Q: The target is a DUF2283 domain-containing protein from Methanobrevibacter: MISKTFKAETDYDYDLDIYSITSCEDFDFKRSLEIEEGIILDFDINDIPISIEILDISERLNLNKKQVQSSNAHMKVKSSKDILEVCITFYVKIQEREISETIDSKIVNSYNIPEMEYITV

The starting binder is this nanobody: QVQLVESGGGSVQAGGSLRLSCVASGDIFSIFNMGWFRQAPGKEREGVAALFGPFGRTYYADSVKGRFTVSLDNAKNTVYLQMNSLKPEDTALYYCAATTSYRPPSLRTGYFDYWGQGTQVTVSA

In silico complex, binder last:
């Protein structure tokens, strides 16, 4: 299993309630896959993951929007022969403590995406 | 360079409908995302709806979900905002905007490079 690590930016659009994690690398967008309702993974022309968008994130995490806005997150995308899996870990500040929440999602890898592991930092 | 021209604004009673148009010209093949924004008197400009990327995914602010619909006519280089079930709080100057670089979906004004002059929508009680 080849593993690659990317520097990424997190972004929260307060009005849309969309949380994004986007690679800081140069890339040429190719396509998007909705891996689960409201979770969208974007790929470049080489089928390398470049961004994820998570819709309705505050509802999904059972947090208010200010808590989401102050959160940080990272993403791991694991592509195998059969499964494309995404794991997003959120670090949420609640007053004096930091807690973590995880979103996992999988789809059948019918898209011939190469076997790799991609980790954002 | 991209130029955007909005039209279709007007006055309607609450519950009514309007369709706004935004015609793009210039370097239109460089456009990646488009969006609709609005600004009521004395308020900050706020995002309404977005059209993300060449595959046409659409996103909506919570205040307009289920009432407004964005669509694209590639043959006319025109983006539409169909506004149904209008409310007095929808009264604003509506702007079309575009960006020429990849961005994740956003309704932040700073993510958009090009702006139209706006078209006025007034909804009376």
């Amino acid at each position: 299993m080849i593993s690659k690590t990317f520097k990424a930016e997190t972004d929260y659009d307060y009005d849309l309630d969309i949380y994004s994690i986007t690679s800081c690398e140069d890339f040429d967008f190719k396509r998007s896959l909705e891996i689960e309702e409201g979770i969208i993974l974007d790929f470049d022309i080489n089928d390398i993951p470049i961004s994820i968008e998570i819709l309705d994130i505050s509802e999904r995490l059972n947090l208010n929007k200010k808590q989401v806005q102050s959160s940080n997150a990272h993403m791991k995308v694991k592509s195998s022969k059969d499964i494309l899996e995404v794991c997003i870990t959120f670090y949420v500040k609640i007053q004096e403590r930091e807690i973590s929440e995880t979103i996992d999602s999988k789809i059948v890898n019918s898209y011939n995406i190469p076997e790799m592991e991609y980790i954002t930092v | 360079q991209v130029q955007l021209v909005e039209s279709g604004g007007g006055s309607v009673q609450a519950g009514g409908s309007l369709r706004l148009s935004c015609v793009a010209s210039g370097d239109i093949f460089s456009i990646f995302n488009m969006g609709w924004f609005r600004q009521a008197p004395g308020k900050e400009r706020e995002g309404v709806a977005a059209l993300f990327g060449p595959f046409g995914r659409t996103y909506y602010a919570d205040s307009v979900k289920g009432r407004f619909t964005v669509s694209l006519d590639n043959a006319k280089n025109t983006v539409y905002l169909q506004m149904n079930s209008l409310k007095p709080e929808d009264t604003a100057l509506y702007y079309c905007a575009a960006t020429t670089s990849y961005r994740p979906p956003s309704l932040r004004t700073g993510y958009f490079d090009y702006w139209g002059q706006g078209t006025q929508v007034t909804v009376s009680a």

A: Every effect on binding described here, like every structure, comes from computation rather than experiment.

Q: Numbering each chain sequentially, the first step is Y59I in CDR2. How does it compare with the starting binder?

A: It is predicted to bind comparably. Ile59 rests against the target's Leu16, Ile18 and Leu55 just as tyrosine does, suggesting that this hydrophobic patch needs no ring. The starting design remains the running best.

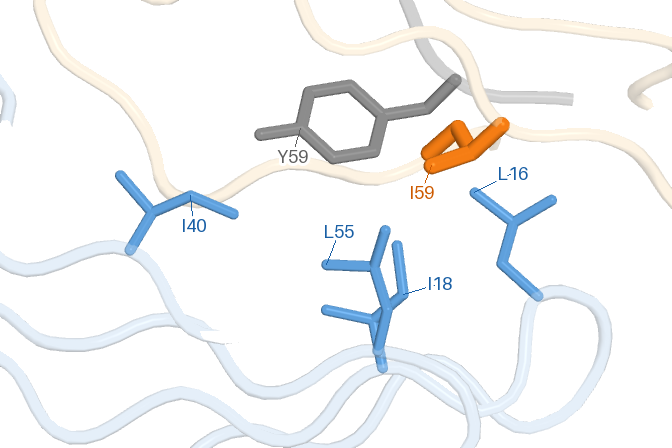
Y59I, with the old side chain gray, the new one orange, and target Leu16, Ile18, Ile40 and Leu55 blue. Each close-up shows one of several predicted models, with close polar atoms joined by dashes; the text counts only contacts that most of the models share.

Q: Would you estimate that P54I, in CDR2, strengthens, weakens or preserves binding?

A: Preserves it, by this estimate. Either side chain meets target Phe29. Binder Arg108 adds a salt bridge to target Asp13 without evident benefit, and Pro54 stays.

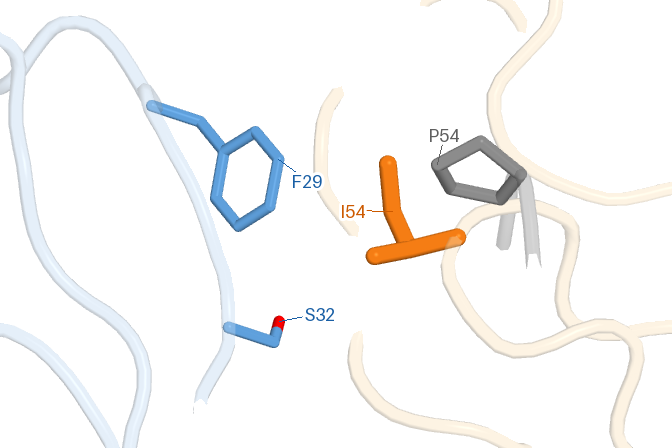
P54I near target Phe29 and Ser32, with the old binder laid onto the new pose.

Q: Does Y102T, in CDR3, enhance binding?

A: No, it reduces predicted binding. Tyr102 lies against the target's Phe27, Phe29 and Ser51 and hydrogen-bonds to its Asp42 and Ser51. Threonine is probably too short to do this, though the variant cannot be placed reliably.

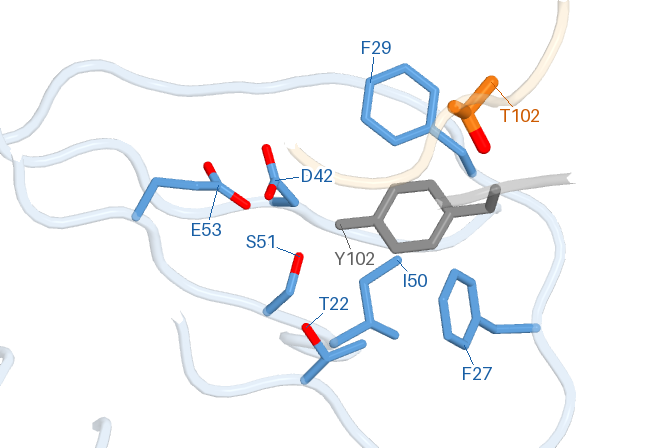
Y102T among target residues including Phe27, Phe29, Asp42 and Ser51.

Q: With Y102L instead, how does the binder compare with the running best?

A: It is predicted to bind worse. Its placement is also uncertain, but a larger hydrophobic side chain apparently cannot stand in for tyrosine either.

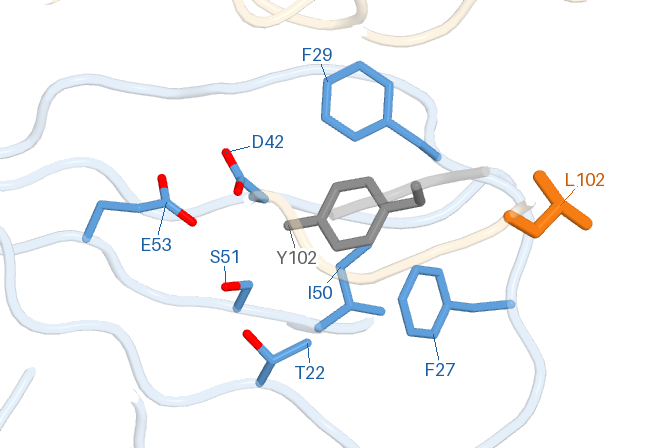
Y102L laid onto the earlier pose, near target Phe27, Phe29, Asp42 and Ser51.

Q: What is your estimate for P105L, also in CDR3?

A: Binding is expected to hold steady. Leucine keeps proline's contact with target Glu53 and reaches target Ile18. Binder Glu46 also nears target Asp15, and their repulsion may offset the added packing. Pro105 stays.

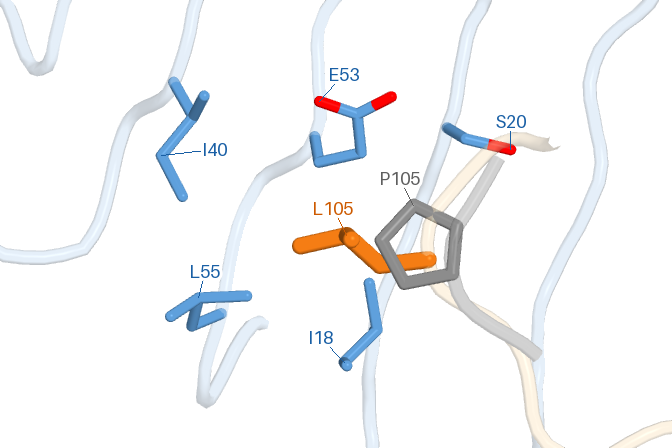
P105L beside target residues including Ile18, Ser20 and Glu53.

Q: Does Y59R enhance binding?

A: No, predicted binding is essentially unaltered. Arginine keeps tyrosine's contacts with target Leu16 and Leu55, plausibly through its hydrocarbon stem, but loses Ile18. The position seems tolerant, and Tyr59 stays.

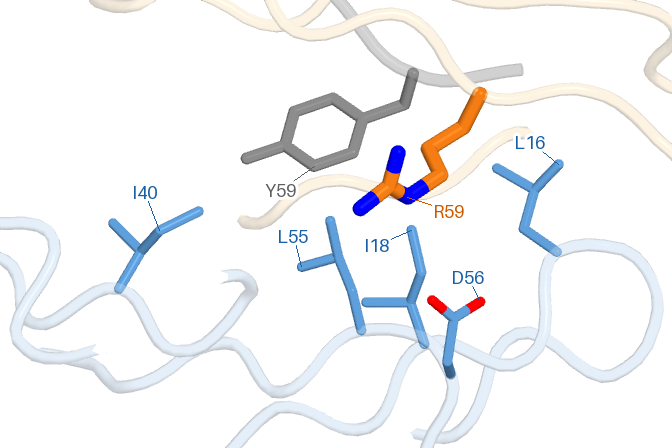
Y59R with target residues including Leu16, Ile18, Leu55 and Asp56.

Q: Following L107E in CDR3, how does the binder compare?

A: It binds worse in the prediction. Leu107 touches target Leu16 and makes a backbone hydrogen bond to target Asp13. The variant has no dependable pose, but a negative charge likely suits neither that hydrophobic neighbor nor the acidic one.

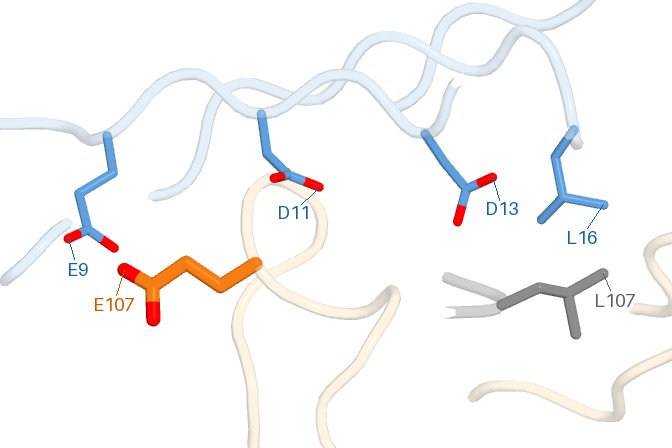
L107E laid onto the earlier pose, near target Glu9, Asp11, Asp13 and Leu16.

Q: Does Y102H strengthen, weaken or preserve binding?

A: Preserves it, by the computed estimate. Of tyrosine's target partners, histidine keeps only Phe29, and both hydrogen bonds go. Since threonine and leucine fare worse, a flat aromatic ring may be what matters, although new contacts from binder Phe52 and Phe55 could be compensating. Tyr102 stays.

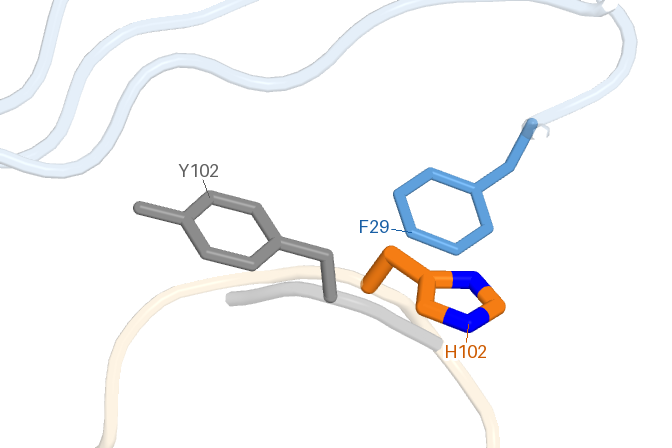
Y102H beside target Phe29, with the old binder laid onto the new pose.

Q: Does F55L, in CDR2, enhance binding?

A: Yes, it greatly enhances predicted binding, and this variant becomes the running best. Binder Phe55 has no stable target contact, whereas leucine settles against target Ser32 and Ile40. The smaller, branched side chain may fit where a rigid ring cannot.

Salt bridges also form from binder Arg57 to target Glu37 and from binder Arg108 to target Asp13, so the gain may extend beyond local packing. Binder Asp62 loses its bridge to target Lys65, and Arg108 its hydrogen bond to the backbone of target Tyr12.

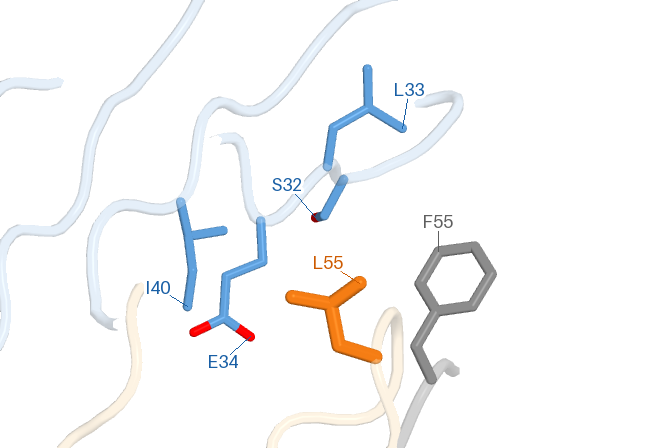
F55L near target Ser32, Leu33, Glu34 and Ile40, with the old binder laid onto the new pose.

Q: With Y102I added, how does the binder compare with this new running best?

A: It is predicted to bind worse. Isoleucine holds only target Phe29, giving up tyrosine's other packing and its hydrogen bonds to target Asp42, Ser51 and, in this design, Glu53. That again fits a preference for a ring.

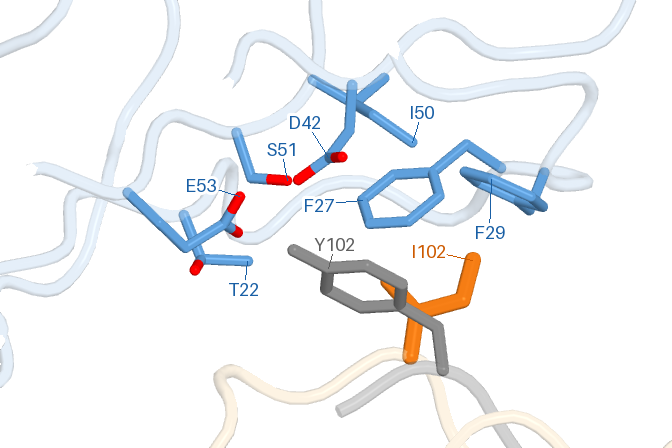
Y102I among target residues including Phe29, Asp42, Ser51 and Glu53.

Q: What do you estimate for R57N, in CDR2?

A: It weakens binding, by this prediction. Arg57 pairs with the target's Glu34 and Glu37 and leans on its Leu55. Short, neutral asparagine only grazes target Ile40, suggesting that reach and positive charge count here.

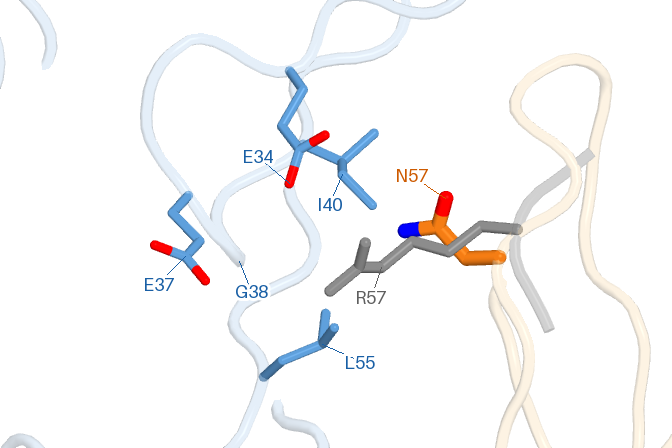
R57N near target residues including Glu34, Glu37, Ile40 and Leu55.

Q: Does F52L, in the same loop, enhance binding?

A: No, modelled binding is about the same. Phe52 only brushes target Ser32, Ile40, Asp42 and Glu53, and leucine only brushes target Leu16, so little seems at stake. Phe52 stays.

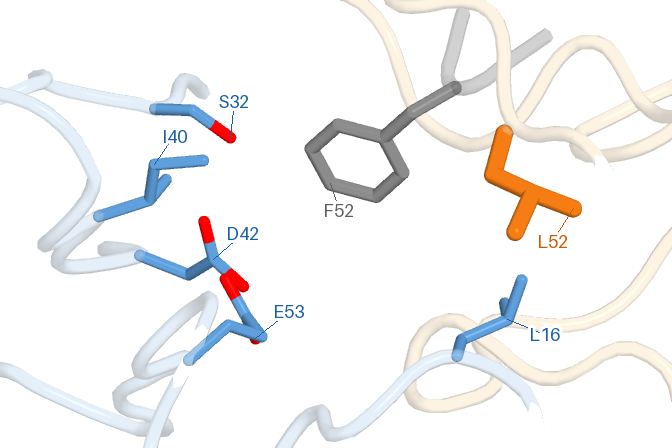
F52L with target Leu16, Ser32, Ile40, Asp42 and Glu53.

Q: After L107M, how does the binder compare?

A: It is expected to bind worse. Methionine keeps both the backbone bond to target Asp13 and the contact with target Leu16, so its own contacts do not explain the drop. Nearby, binder Pro104 and Arg108 lose some packing, which may contribute.

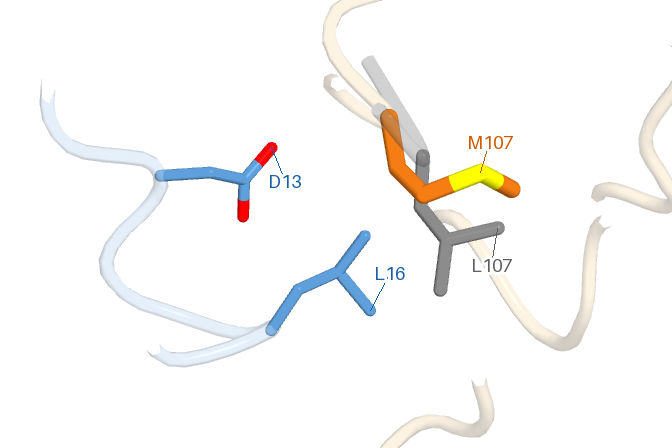
L107M beside target Asp13 and Leu16.

Q: Does F32M, in CDR1, strengthen, weaken or preserve binding?

A: Preserves it, as computed. Methionine takes over phenylalanine's contact with target Phe29, so a flexible hydrophobic chain seems sufficient, even though binder Arg57 loses its bridge to target Glu37. Phe32 stays.

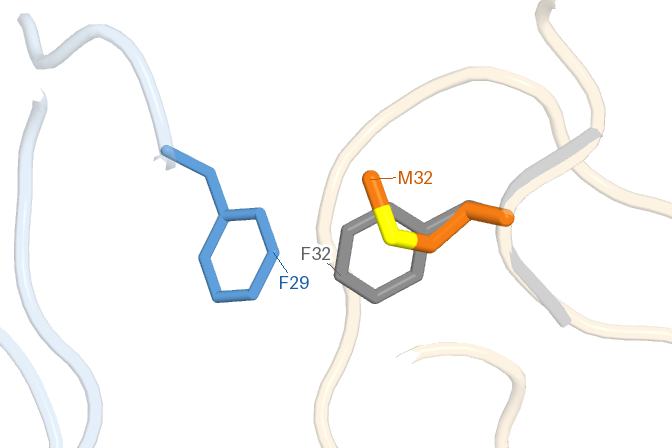
F32M beside target Phe29.

Q: Does R108D, in CDR3, enhance binding?

A: No, it sharply reduces predicted binding. Arg108 forms salt bridges with target Asp11 and Asp13, while aspartate scarcely reaches Asp13. Attraction probably turns to repulsion, and binder Arg57 and Pro104 lose contacts too.

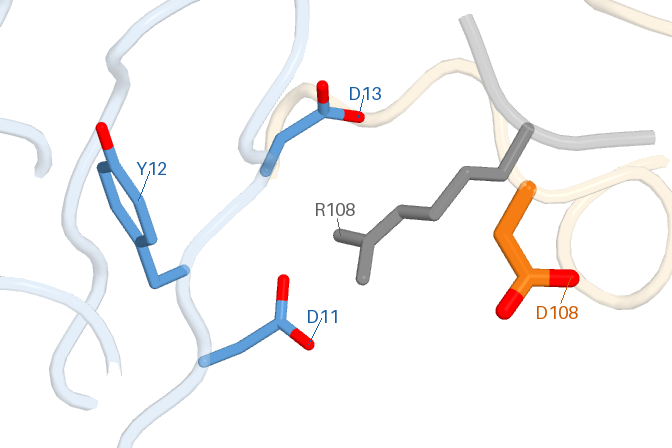
R108D near target Asp11, Tyr12 and Asp13.

Q: How does R108L compare with the running best?

A: It binds worse in the model. Leucine skims the two target aspartates and cannot form either salt bridge. The drop is smaller than with R108D, suggesting that removing the positive charge hurts and reversing it hurts more.

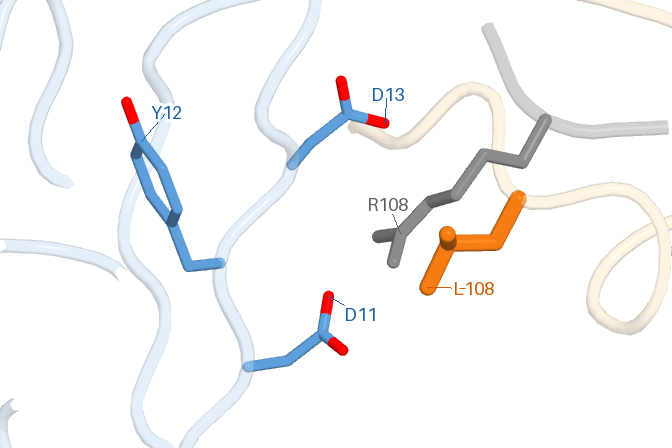
R108L near target Asp11, Tyr12 and Asp13.

Q: Would you estimate that P104L, in CDR3, strengthens, weakens or preserves binding?

A: Strengthens it, by this prediction, and the mutation joins the running best. Proline contacts target Ser20 and Glu53, while leucine keeps only Glu53. Binder Tyr102 shifts its packing from target Ser51 to Ile50 and loses its hydrogen bond to Glu53, and binder Tyr111 loses one to target Asp11. These contacts do not readily explain the gain, though replacing rigid proline may let the loop sit more comfortably.

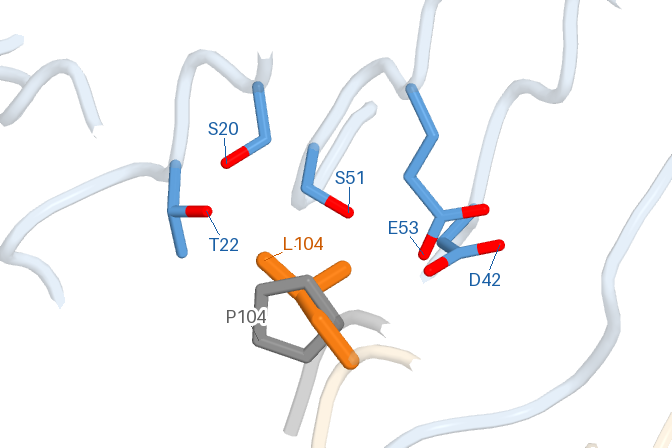
P104L among target Ser20, Thr22, Asp42, Ser51 and Glu53.

Q: Which design is best overall?

A: The one carrying F55L and P104L. It is predicted to bind far better than the start, with moderate confidence in its modelled interface. Its sequence is: QVQLVESGGGSVQAGGSLRLSCVASGDIFSIFNMGWFRQAPGKEREGVAALFGPLGRTYYADSVKGRFTVSLDNAKNTVYLQMNSLKPEDTALYYCAATTSYRLPSLRTGYFDYWGQGTQVTVSA

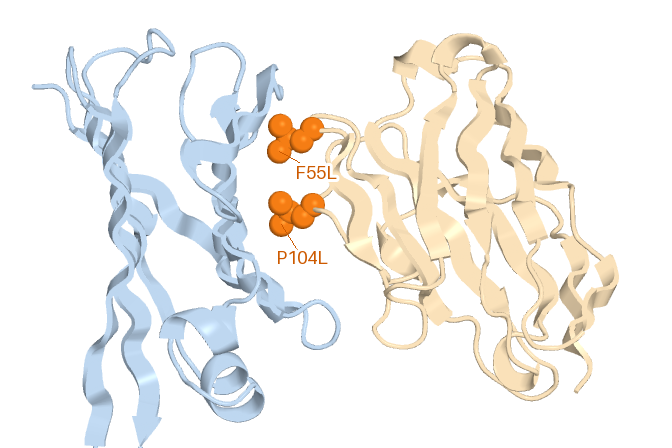
The final complex, with the target pale blue, the binder pale orange, and the F55L and P104L side chains as orange spheres.

Q: What does this target want from a binder?

A: The predictions favor positive charge facing two acidic patches: binder Arg108 at target Asp11 and Asp13, and binder Arg57 at target Glu34 and Glu37. They also favor an aromatic ring at binder position 102, against target Phe29. Leucine is preferred at binder positions 55, 104 and 107, meeting target Ser32 and Ile40, Glu53, and Leu16 respectively.

Binder positions 32, 52, 54, 59 and 105 tolerate the mutations tried, without gain. The predictions argue against threonine, leucine or isoleucine at 102, glutamate or methionine at 107, and giving up either arginine, above all for an acidic residue at 108.